# Reading the interface between a minibinder and a Bacillaceae flavoprotein

The target is a flavoprotein from Bacillaceae.

Target sequence: MSGFQEFLDEFLSSWRRSSIDELKSYISESYQAREVTSQSEVYDFHYEESIQGWEQAFHAFEKDGTVWVLEQVAVTPLRRNEMLAIIHASIKVDGEQSETGNVFFDTFRKGVQGNWKLVRSYIEAGVPIRNMSLLHNKAGND

Starting minibinder: MKKFYPQGMQIPKDFLKSLIKRVNGLDEDEVDEIVESIFAKAEEDNNPSIIIDVIKKLLKKLK

Here is the predicted structure of the unmutated complex.
């Protein structure tokens, strides 16, 4: 657990810094994801689309006054060498909080070298911030 | 119809959409067209920062 938590802190720090090179280094080339949009449309995507999405977002966030608001909601073991992290993600622009955010259900796998990488995500996008608070409170896991 | 923007770009897209609705009082189809136009310009210019610039402009109007 503590080794994974140290890794997760660095993963989130790379995201907060909008550091594509660091964040990319934590994503497996076999990464698979499903995202549900604010209009309930389901999209499956893989590594290349994921990196392109992060590159675009991090480029946009070069603007002054734009920051990621990231909260680790839960961490739980799934199976041998796999950990689930639930992350609430939103943004502030010039001090103004976005009205919605994403809920990431991220699975990380520990490699043979002892290193952790993101291998799967399920993502709920466009979640109103008030419902993210309710989800966090309802999770009840600490 | 709008394009899918994985992960990190979906958050500012949804924020932009919400702000356009609040500032302009437009219906969903009208908002979607405007958002797609802004994203198309950002893609044409290879400059996703345009999305944030528009958000900042809309935030000023709401104040």
């Amino acid at each position: 657990m503590s080794g994974f938590q140290e890794f997760l802190d660095e993963f989130l720090s790379s995201w907060r810094r909008s550091s594509i090179d660091e964040l990319k280094s934590y994503i497996s080339e076999s990464y698979q994801a499903r995202e549900v949009t604010s209009q309930s449309e389901v999209y499956d995507f893989h590594y290349e689309e994921s990196i392109q999405g992060w590159e675009q977002a991090f480029h946009a966030f070069e603007k002054d006054g734009t920051v990621w608001v990231l909260e680790q909601v839960a961490v739980t073991p799934l199976r041998r060498n796999e950990m689930l992290a639930i992350i609430h993600a939103s943004i502030k622009v010039d001090g103004e909080q976005s009205e919605t955010g994403n809920v990431f259900f991220d699975t990380f796998r520990k490699g043979v070298q002892g290193n952790w990488k993101l291998v799967r995500s399920y993502i709920e996008a466009g979640v109103p911030i008030r419902n993210m608070s309710l989800l966090h409170n309802k999770a009840g896991n600490d | 119809m709008k394009k899918f923007y994985p992960q990190g770009m979906q958050i500012p897209k949804d924020f932009l959409k919400s702000l356009i609705k609040r500032v302009n009082g437009l219906d969903e189809d009208e908002v979607d067209e405007i958002v797609e136009s802004i994203f198309a310009k950002a893609e044409e210019d290879n400059n996703p920062s345009i999305i944030i610039d528009v958000i900042k402009k809309l935030l000023k109007k709401l104040k």

All structures and outcomes here are computed rather than measured, with each effect judged by comparing predicted interfaces.

## The binder's C-terminal end and N-terminal loop

Is predicted binding lost with the binder replacement Lys63Arg? No, it is preserved. The lysine at the binder's C-terminus only grazes target Glu96, and arginine keeps the positive charge but finds no stable partner. The starting design remains the current lead, on which the next round builds.

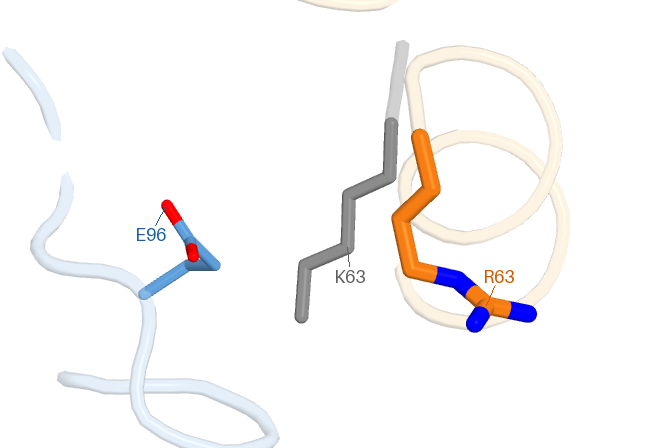
Lys63Arg near target Glu96, with the old side chain in gray, the new one in orange and the target in blue. Throughout, dashed lines are the polar contacts of just the one model drawn; the description keeps to bonds found in a majority of the models.

What verdict would you give Gly8Val for binding the target? Favourable; predicted binding goes up. Glycine, in the binder's N-terminal loop, has no side chain and makes only glancing contact with target Trp54, Ala57 and Trp68. Valine nestles against these residues and reaches target Trp15 too, which suggests that it fills a vacant hydrophobic pocket. Next door, binder Gln7 trades a hydrogen bond to target Tyr31 for one to the backbone of target Ser50. Gly8Val is carried forward in the current lead.

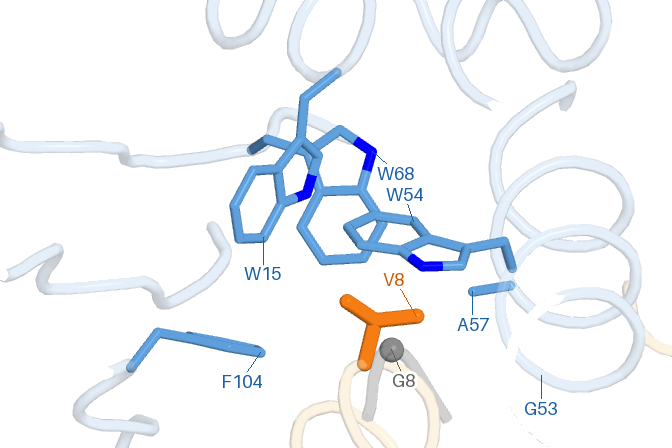
Gly8Val among target Trp15, Trp54, Ala57, Trp68 and Phe104.

What is the likely effect of Ile55Tyr? A large loss in predicted binding. Ile55, in the binder's third helix, rests against target Val93. With tyrosine there, the binder cannot be placed reliably on the target, so there are no new contacts to interpret. One possibility is that the long aromatic side chain does not fit a space suited to isoleucine. Ile55 stays.

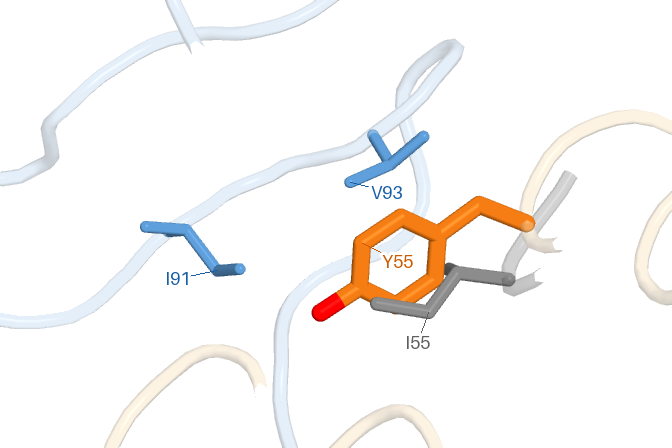
Ile55Tyr beside target Ile91 and Val93.

Does Lys63Arg make the binder stick better to the target now that Val8 is present? No, modelled binding stays roughly where it was. As before, the terminal lysine's faint contact with target Glu96 gives way to an arginine with no lasting contact. The current lead keeps its lysine.

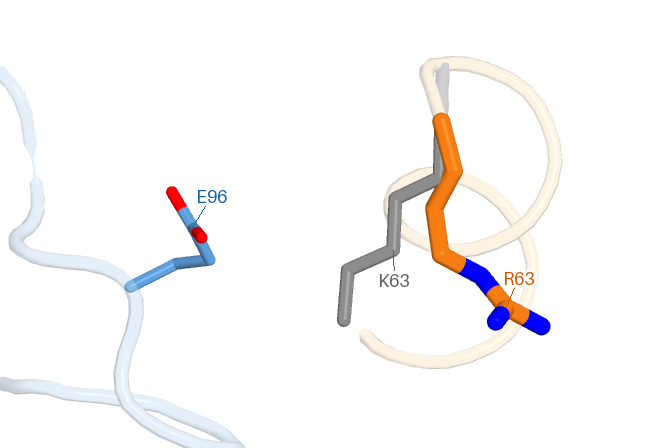
Lys63Arg in the Val8 design, with target Glu96.

## The binder's helices and the adjoining loop

Might a variant with both Lys2Ile and Phe15Trp be expected to bind more poorly? Yes, poorer binding is expected. Near the binder's N-terminus, Lys2 has no regular partner, and isoleucine merely brushes target Tyr43. In the first helix, Phe15 lies against target Ile91, Val93 and Ser98, and the larger tryptophan also spreads onto target Glu96, Gln97 and Glu99. Binder Pro12 and Ile52 gain contact with target Phe61, but binder Lys56 loses its salt bridge to target Asp94. The bulkier ring may disturb the fit, although neither replacement is tested alone. Both are dropped.

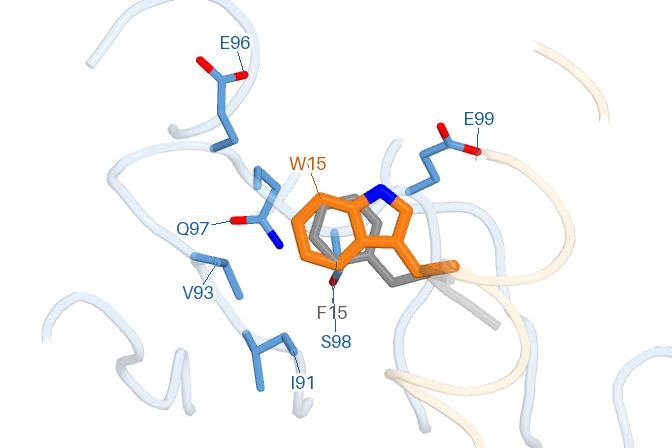
Phe15Trp with target Ile91, Val93 and the stretch from Glu96 to Glu99.

What happens to affinity when Gln7Pro is introduced into the binder? Predicted affinity holds steady. This loop glutamine hydrogen bonds to target Ser50 and, through its backbone, to target Glu35 and Asn102. Proline gives up the bonds to Ser50 and Glu35, but keeps the one to Asn102 and the packing against target Phe45, Ser50, Trp54 and Phe104. Binder Ile52 also meets target Phe61. Filling this largely aromatic site may matter more than the lost hydrogen bonds. The current lead is unchanged.

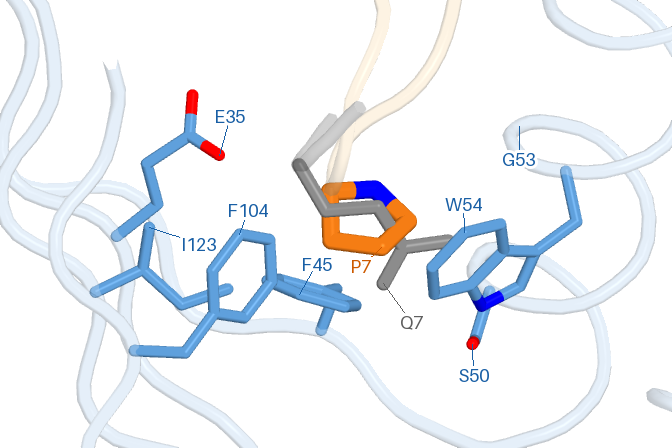
Gln7Pro among target Glu35, Phe45, Ser50, Trp54 and Phe104.

Is binding lost with Leu19Pro? Yes, predicted binding declines sharply. Neither residue makes sustained contact with the target, so the effect is probably indirect. Position 19 lies within the binder's first helix, where proline, lacking a backbone amide hydrogen, would tend to disrupt the fold. Contacts do shift along that helix: binder Arg22 loses its salt bridge to target Glu99, while binder Gln10, Ile11 and Pro12 pick up target Ser38, Gly101 and Phe61, respectively. Leu19 stays.

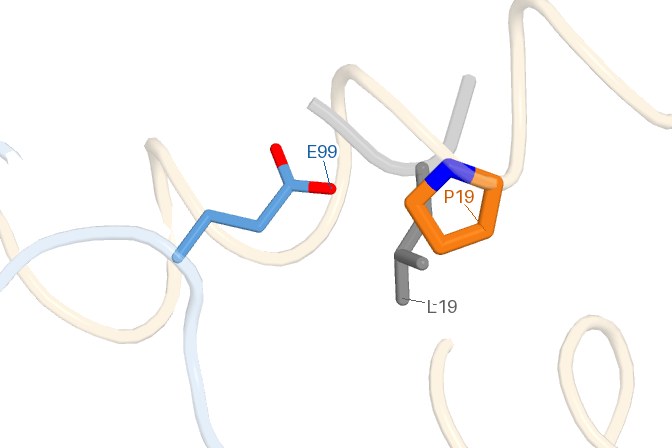
Leu19Pro, shown with target Glu99.

How would you judge Leu59His for binding the target? Unfavourable; computed binding goes down. Leu59, in the binder's third helix, leans on target Val93 and Glu96, whereas the more polar histidine retains only Glu96. A new salt bridge from binder Arg22 to target Glu96 apparently fails to make up for the lost hydrophobic contact. The replacement is discarded.

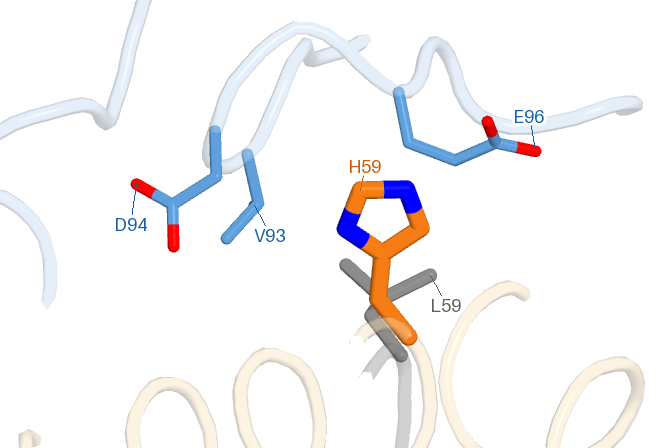
Leu59His beside target Val93, Asp94 and Glu96.

## The target's aromatic surface and polar rim

What is the likely effect of Lys2Leu together with Pro6Val? Likely no real change in predicted binding. Both sit in the binder's N-terminal loop, where position 2 has no settled target contact with either residue. Valine at position 6 keeps proline's contact with target Phe45 and adds target Glu49, but binder Phe4 slips off target Tyr43 and Phe45. The gains and losses may cancel, and neither replacement is kept.

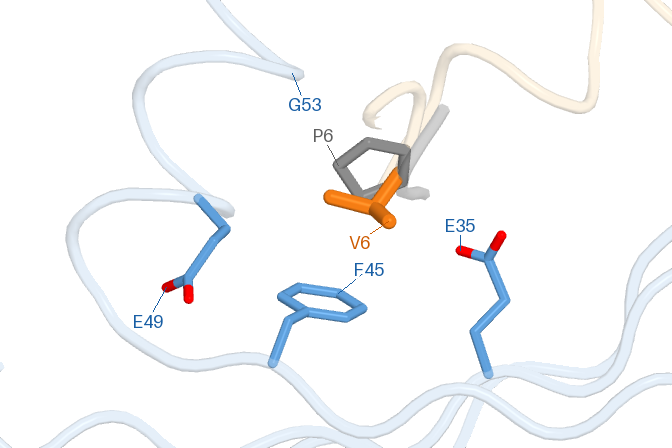
Pro6Val with target Glu35, Phe45, Glu49 and Gly53.

In your view, does Val8Leu make the binder stick better? No, predicted binding stays about where it was. Leucine occupies the same pocket of target Trp15, Trp54, Ala57 and Trp68, and extends to target Phe104. The surrounding loop adjusts: binder Lys3 and Tyr5 form backbone hydrogen bonds to target Gln56, while binder Phe4 leaves target Tyr43 and Phe45, and binder Gln7 leaves target Phe104. The pocket seems to accept the extra carbon without net benefit, so Val8 remains.

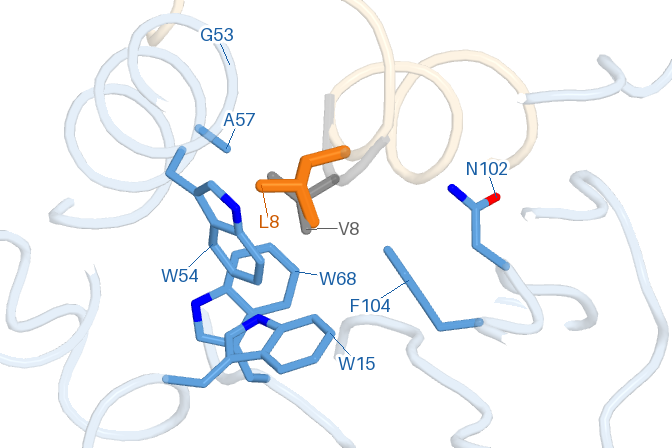
Val8Leu among target Trp15, Trp54, Ala57, Trp68 and Phe104.

Might the Arg22Lys variant be expected to bind more poorly? No; binding is expected to be similar. From the binder's first helix, either positive side chain forms a salt bridge with target Glu99. Binder Ser18 loses its hydrogen bond to that glutamate at no evident cost. The current lead keeps Arg22.

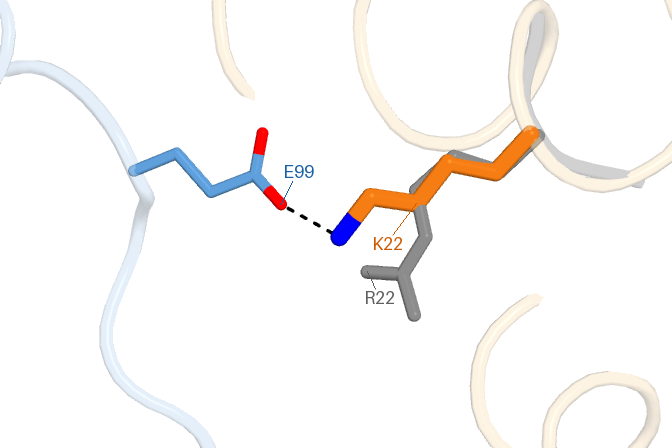
Arg22Lys next to target Glu99.

What happens to affinity when Phe4Tyr is introduced? Modelled affinity holds level. Either ring at this loop position lies across target Glu35, Thr37, Tyr43 and Phe45, and tyrosine adds a hydrogen bond to Glu35. Such a bond may bring little when both partners could otherwise bond to water. Phe4 is retained.

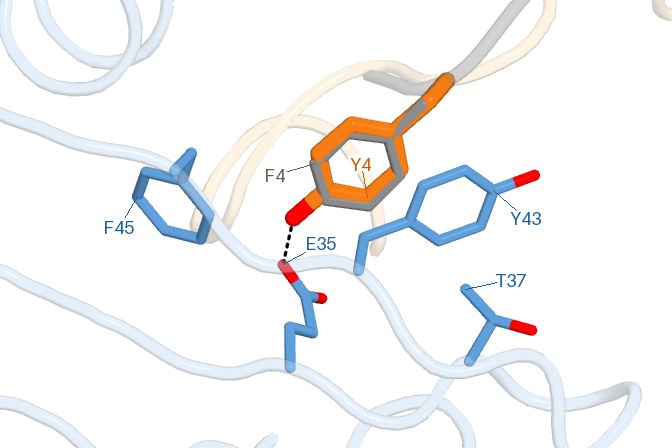
Phe4Tyr with target Glu35, Thr37, Tyr43 and Phe45.

Is binding lost with Arg22Glu? No, it is predicted to be preserved. The reversal turns the salt bridge with target Glu99 into a meeting of like charges, and binder Ser18 loses its hydrogen bond there too. Farther away, binder Gln7 exchanges its bond to the backbone of target Ser50 for bonds to target Tyr31 and Trp54. Since arginine, lysine and glutamate all fare alike, the salt bridge probably contributes little. The current lead stands.

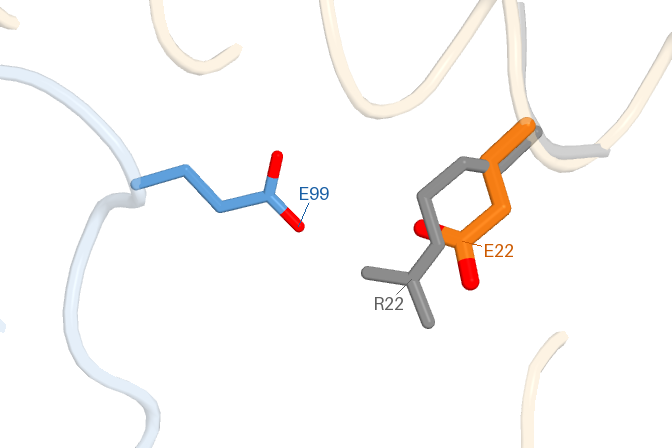
Arg22Glu next to target Glu99.

What verdict does Asn46Ser deserve? Neutral; predicted binding is flat. In the loop before the binder's third helix, asparagine and serine each just skim target His59. Exchanging small polar residues at this edge seems to matter little, and Asn46 stays.

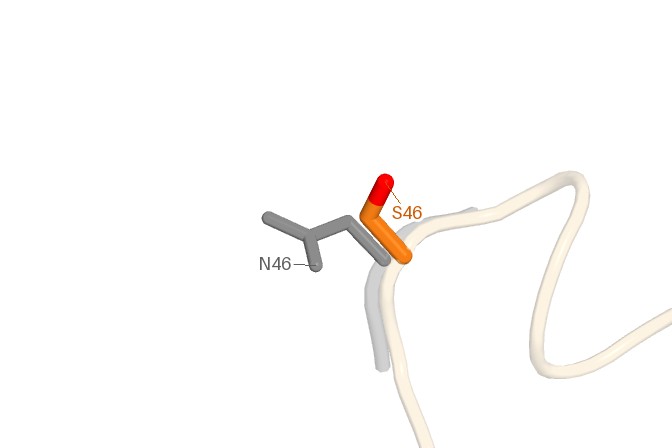
Asn46Ser, with no target residue near enough to be drawn.

What is Asp14Glu likely to do? The prediction is no real change in binding. Asp14, in the binder's first helix, hydrogen bonds to target Ser38. Glutamate preserves both the charge and the bond, and its longer side chain also rests against target Gly126. Either acid appears to serve, and the replacement is not adopted.

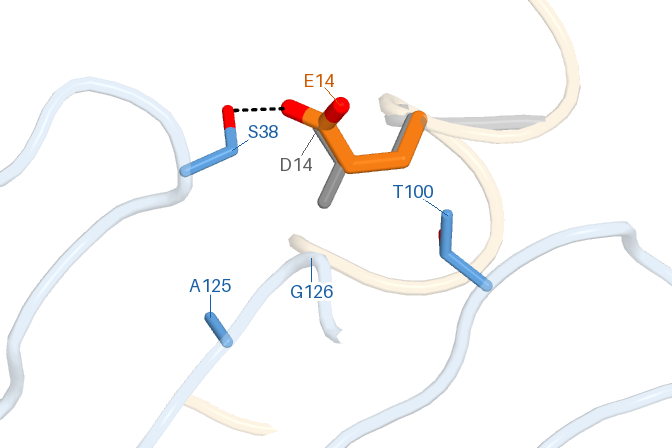
Asp14Glu with target Ser38, Thr100, Ala125 and Gly126.

Would you say that Lys17Gln helps the binder stick to the target? No, computed binding remains much the same. Both side chains reach from the first helix to make only marginal contact with target Gln39, so the positive charge looks dispensable. Binder Gln7 switches hydrogen bond partners as it does in the Arg22Glu round, again without apparent consequence. Lys17 stays.

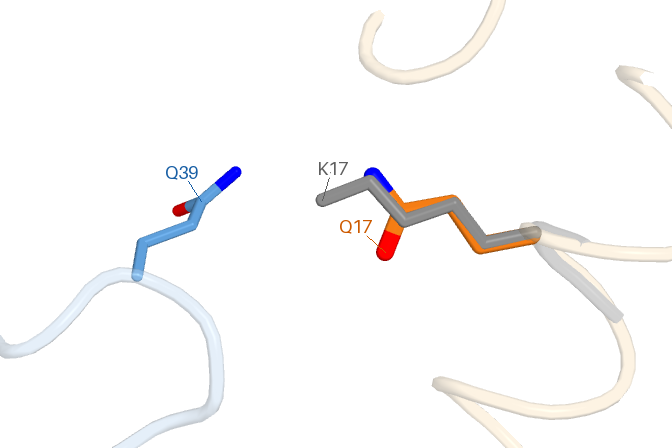
Lys17Gln near target Gln39.

## The N-terminal loop and the start of the first helix

Might combining Phe4Leu and Asp14Lys be expected to weaken binding? Yes, weaker binding is predicted. In the loop, the ring of Phe4 covers target Glu35, Thr37, Tyr43 and Phe45, while leucine reaches only Tyr43. In the helix, lysine abandons the aspartate's hydrogen bond to target Ser38 and lies against target Thr100. Binder Tyr5 gains contact with target Gln56. The smaller loop residue, the reversed charge or both could be responsible, and this round cannot separate them. Neither is kept.

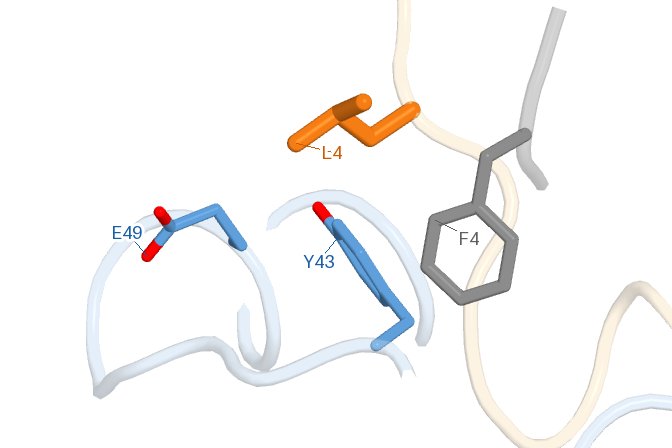
Phe4Leu with target Tyr43 and Glu49, the old binder superimposed on the new pose.

What happens to affinity when Gln7Pro and Pro12Ile are introduced together? Predicted affinity rises. Proline at loop position 7 again keeps glutamine's packing and its backbone bond to target Asn102, while shedding the other hydrogen bonds. In the first helix, Pro12 hardly reaches target Ile91, whereas isoleucine settles against target Ala57 and Phe61. Binder Tyr5 engages target Glu49, Gln52 and Gln56 as binder Phe4 leaves target Tyr43 and Phe45.

Because Gln7Pro alone is neutral in the same design, the gain probably depends on Ile12, which adds hydrophobic contact and may suit the helix better. Pro12Ile is never tested alone, however, so the two may cooperate. Both are carried forward.

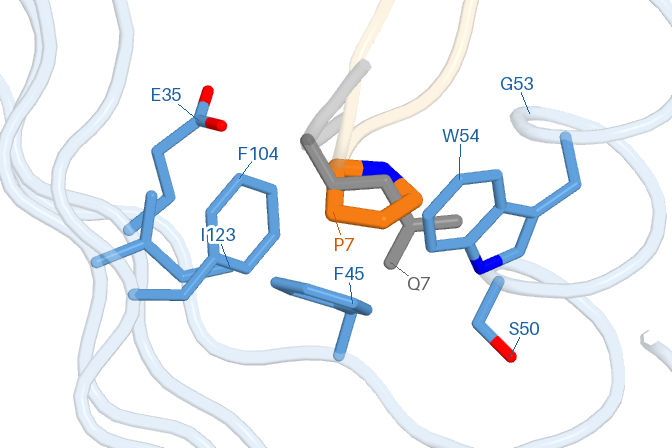
Gln7Pro in the paired variant, with target Glu35, Phe45, Ser50, Trp54 and Phe104.

## The whole interface

The best design overall carries Gln7Pro, Gly8Val and Pro12Ile. Its interface is modelled with confidence, and its predicted binding is far better than that of the starting design.

Final sequence: MKKFYPPVMQIIKDFLKSLIKRVNGLDEDEVDEIVESIFAKAEEDNNPSIIIDVIKKLLKKLK

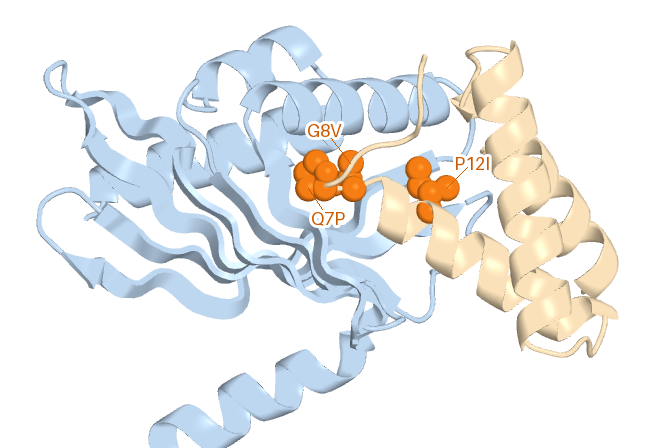
The final complex, with the target in pale blue, the binder in pale orange and the side chains that differ from the start as orange spheres.

The predictions chiefly favour well-fitted hydrophobic side chains. Binder position 8 does best with an aliphatic residue, valine or leucine, in the pocket of target Trp15, Trp54, Ala57 and Trp68. Position 7 can be glutamine or proline, both of which fit against target Phe45, Trp54 and Phe104 and bond through the backbone to target Asn102. Alongside Pro7, isoleucine is favoured at position 12, facing target Ala57 and Phe61.

Around target Val93, the predictions favour keeping binder Ile55 and Leu59, and less certainly Phe15. A ring at binder position 4 and an acid at position 14 are cautious choices, since their removal is tested only jointly. Binder positions 17, 22, 46 and 63 tolerate the polar replacements tried but gain nothing from them.

The changes to avoid, on these predictions, are a bulky tyrosine at binder position 55, a polar histidine at position 59 and a proline within the first helix at position 19, even though that residue has no lasting contact with the target.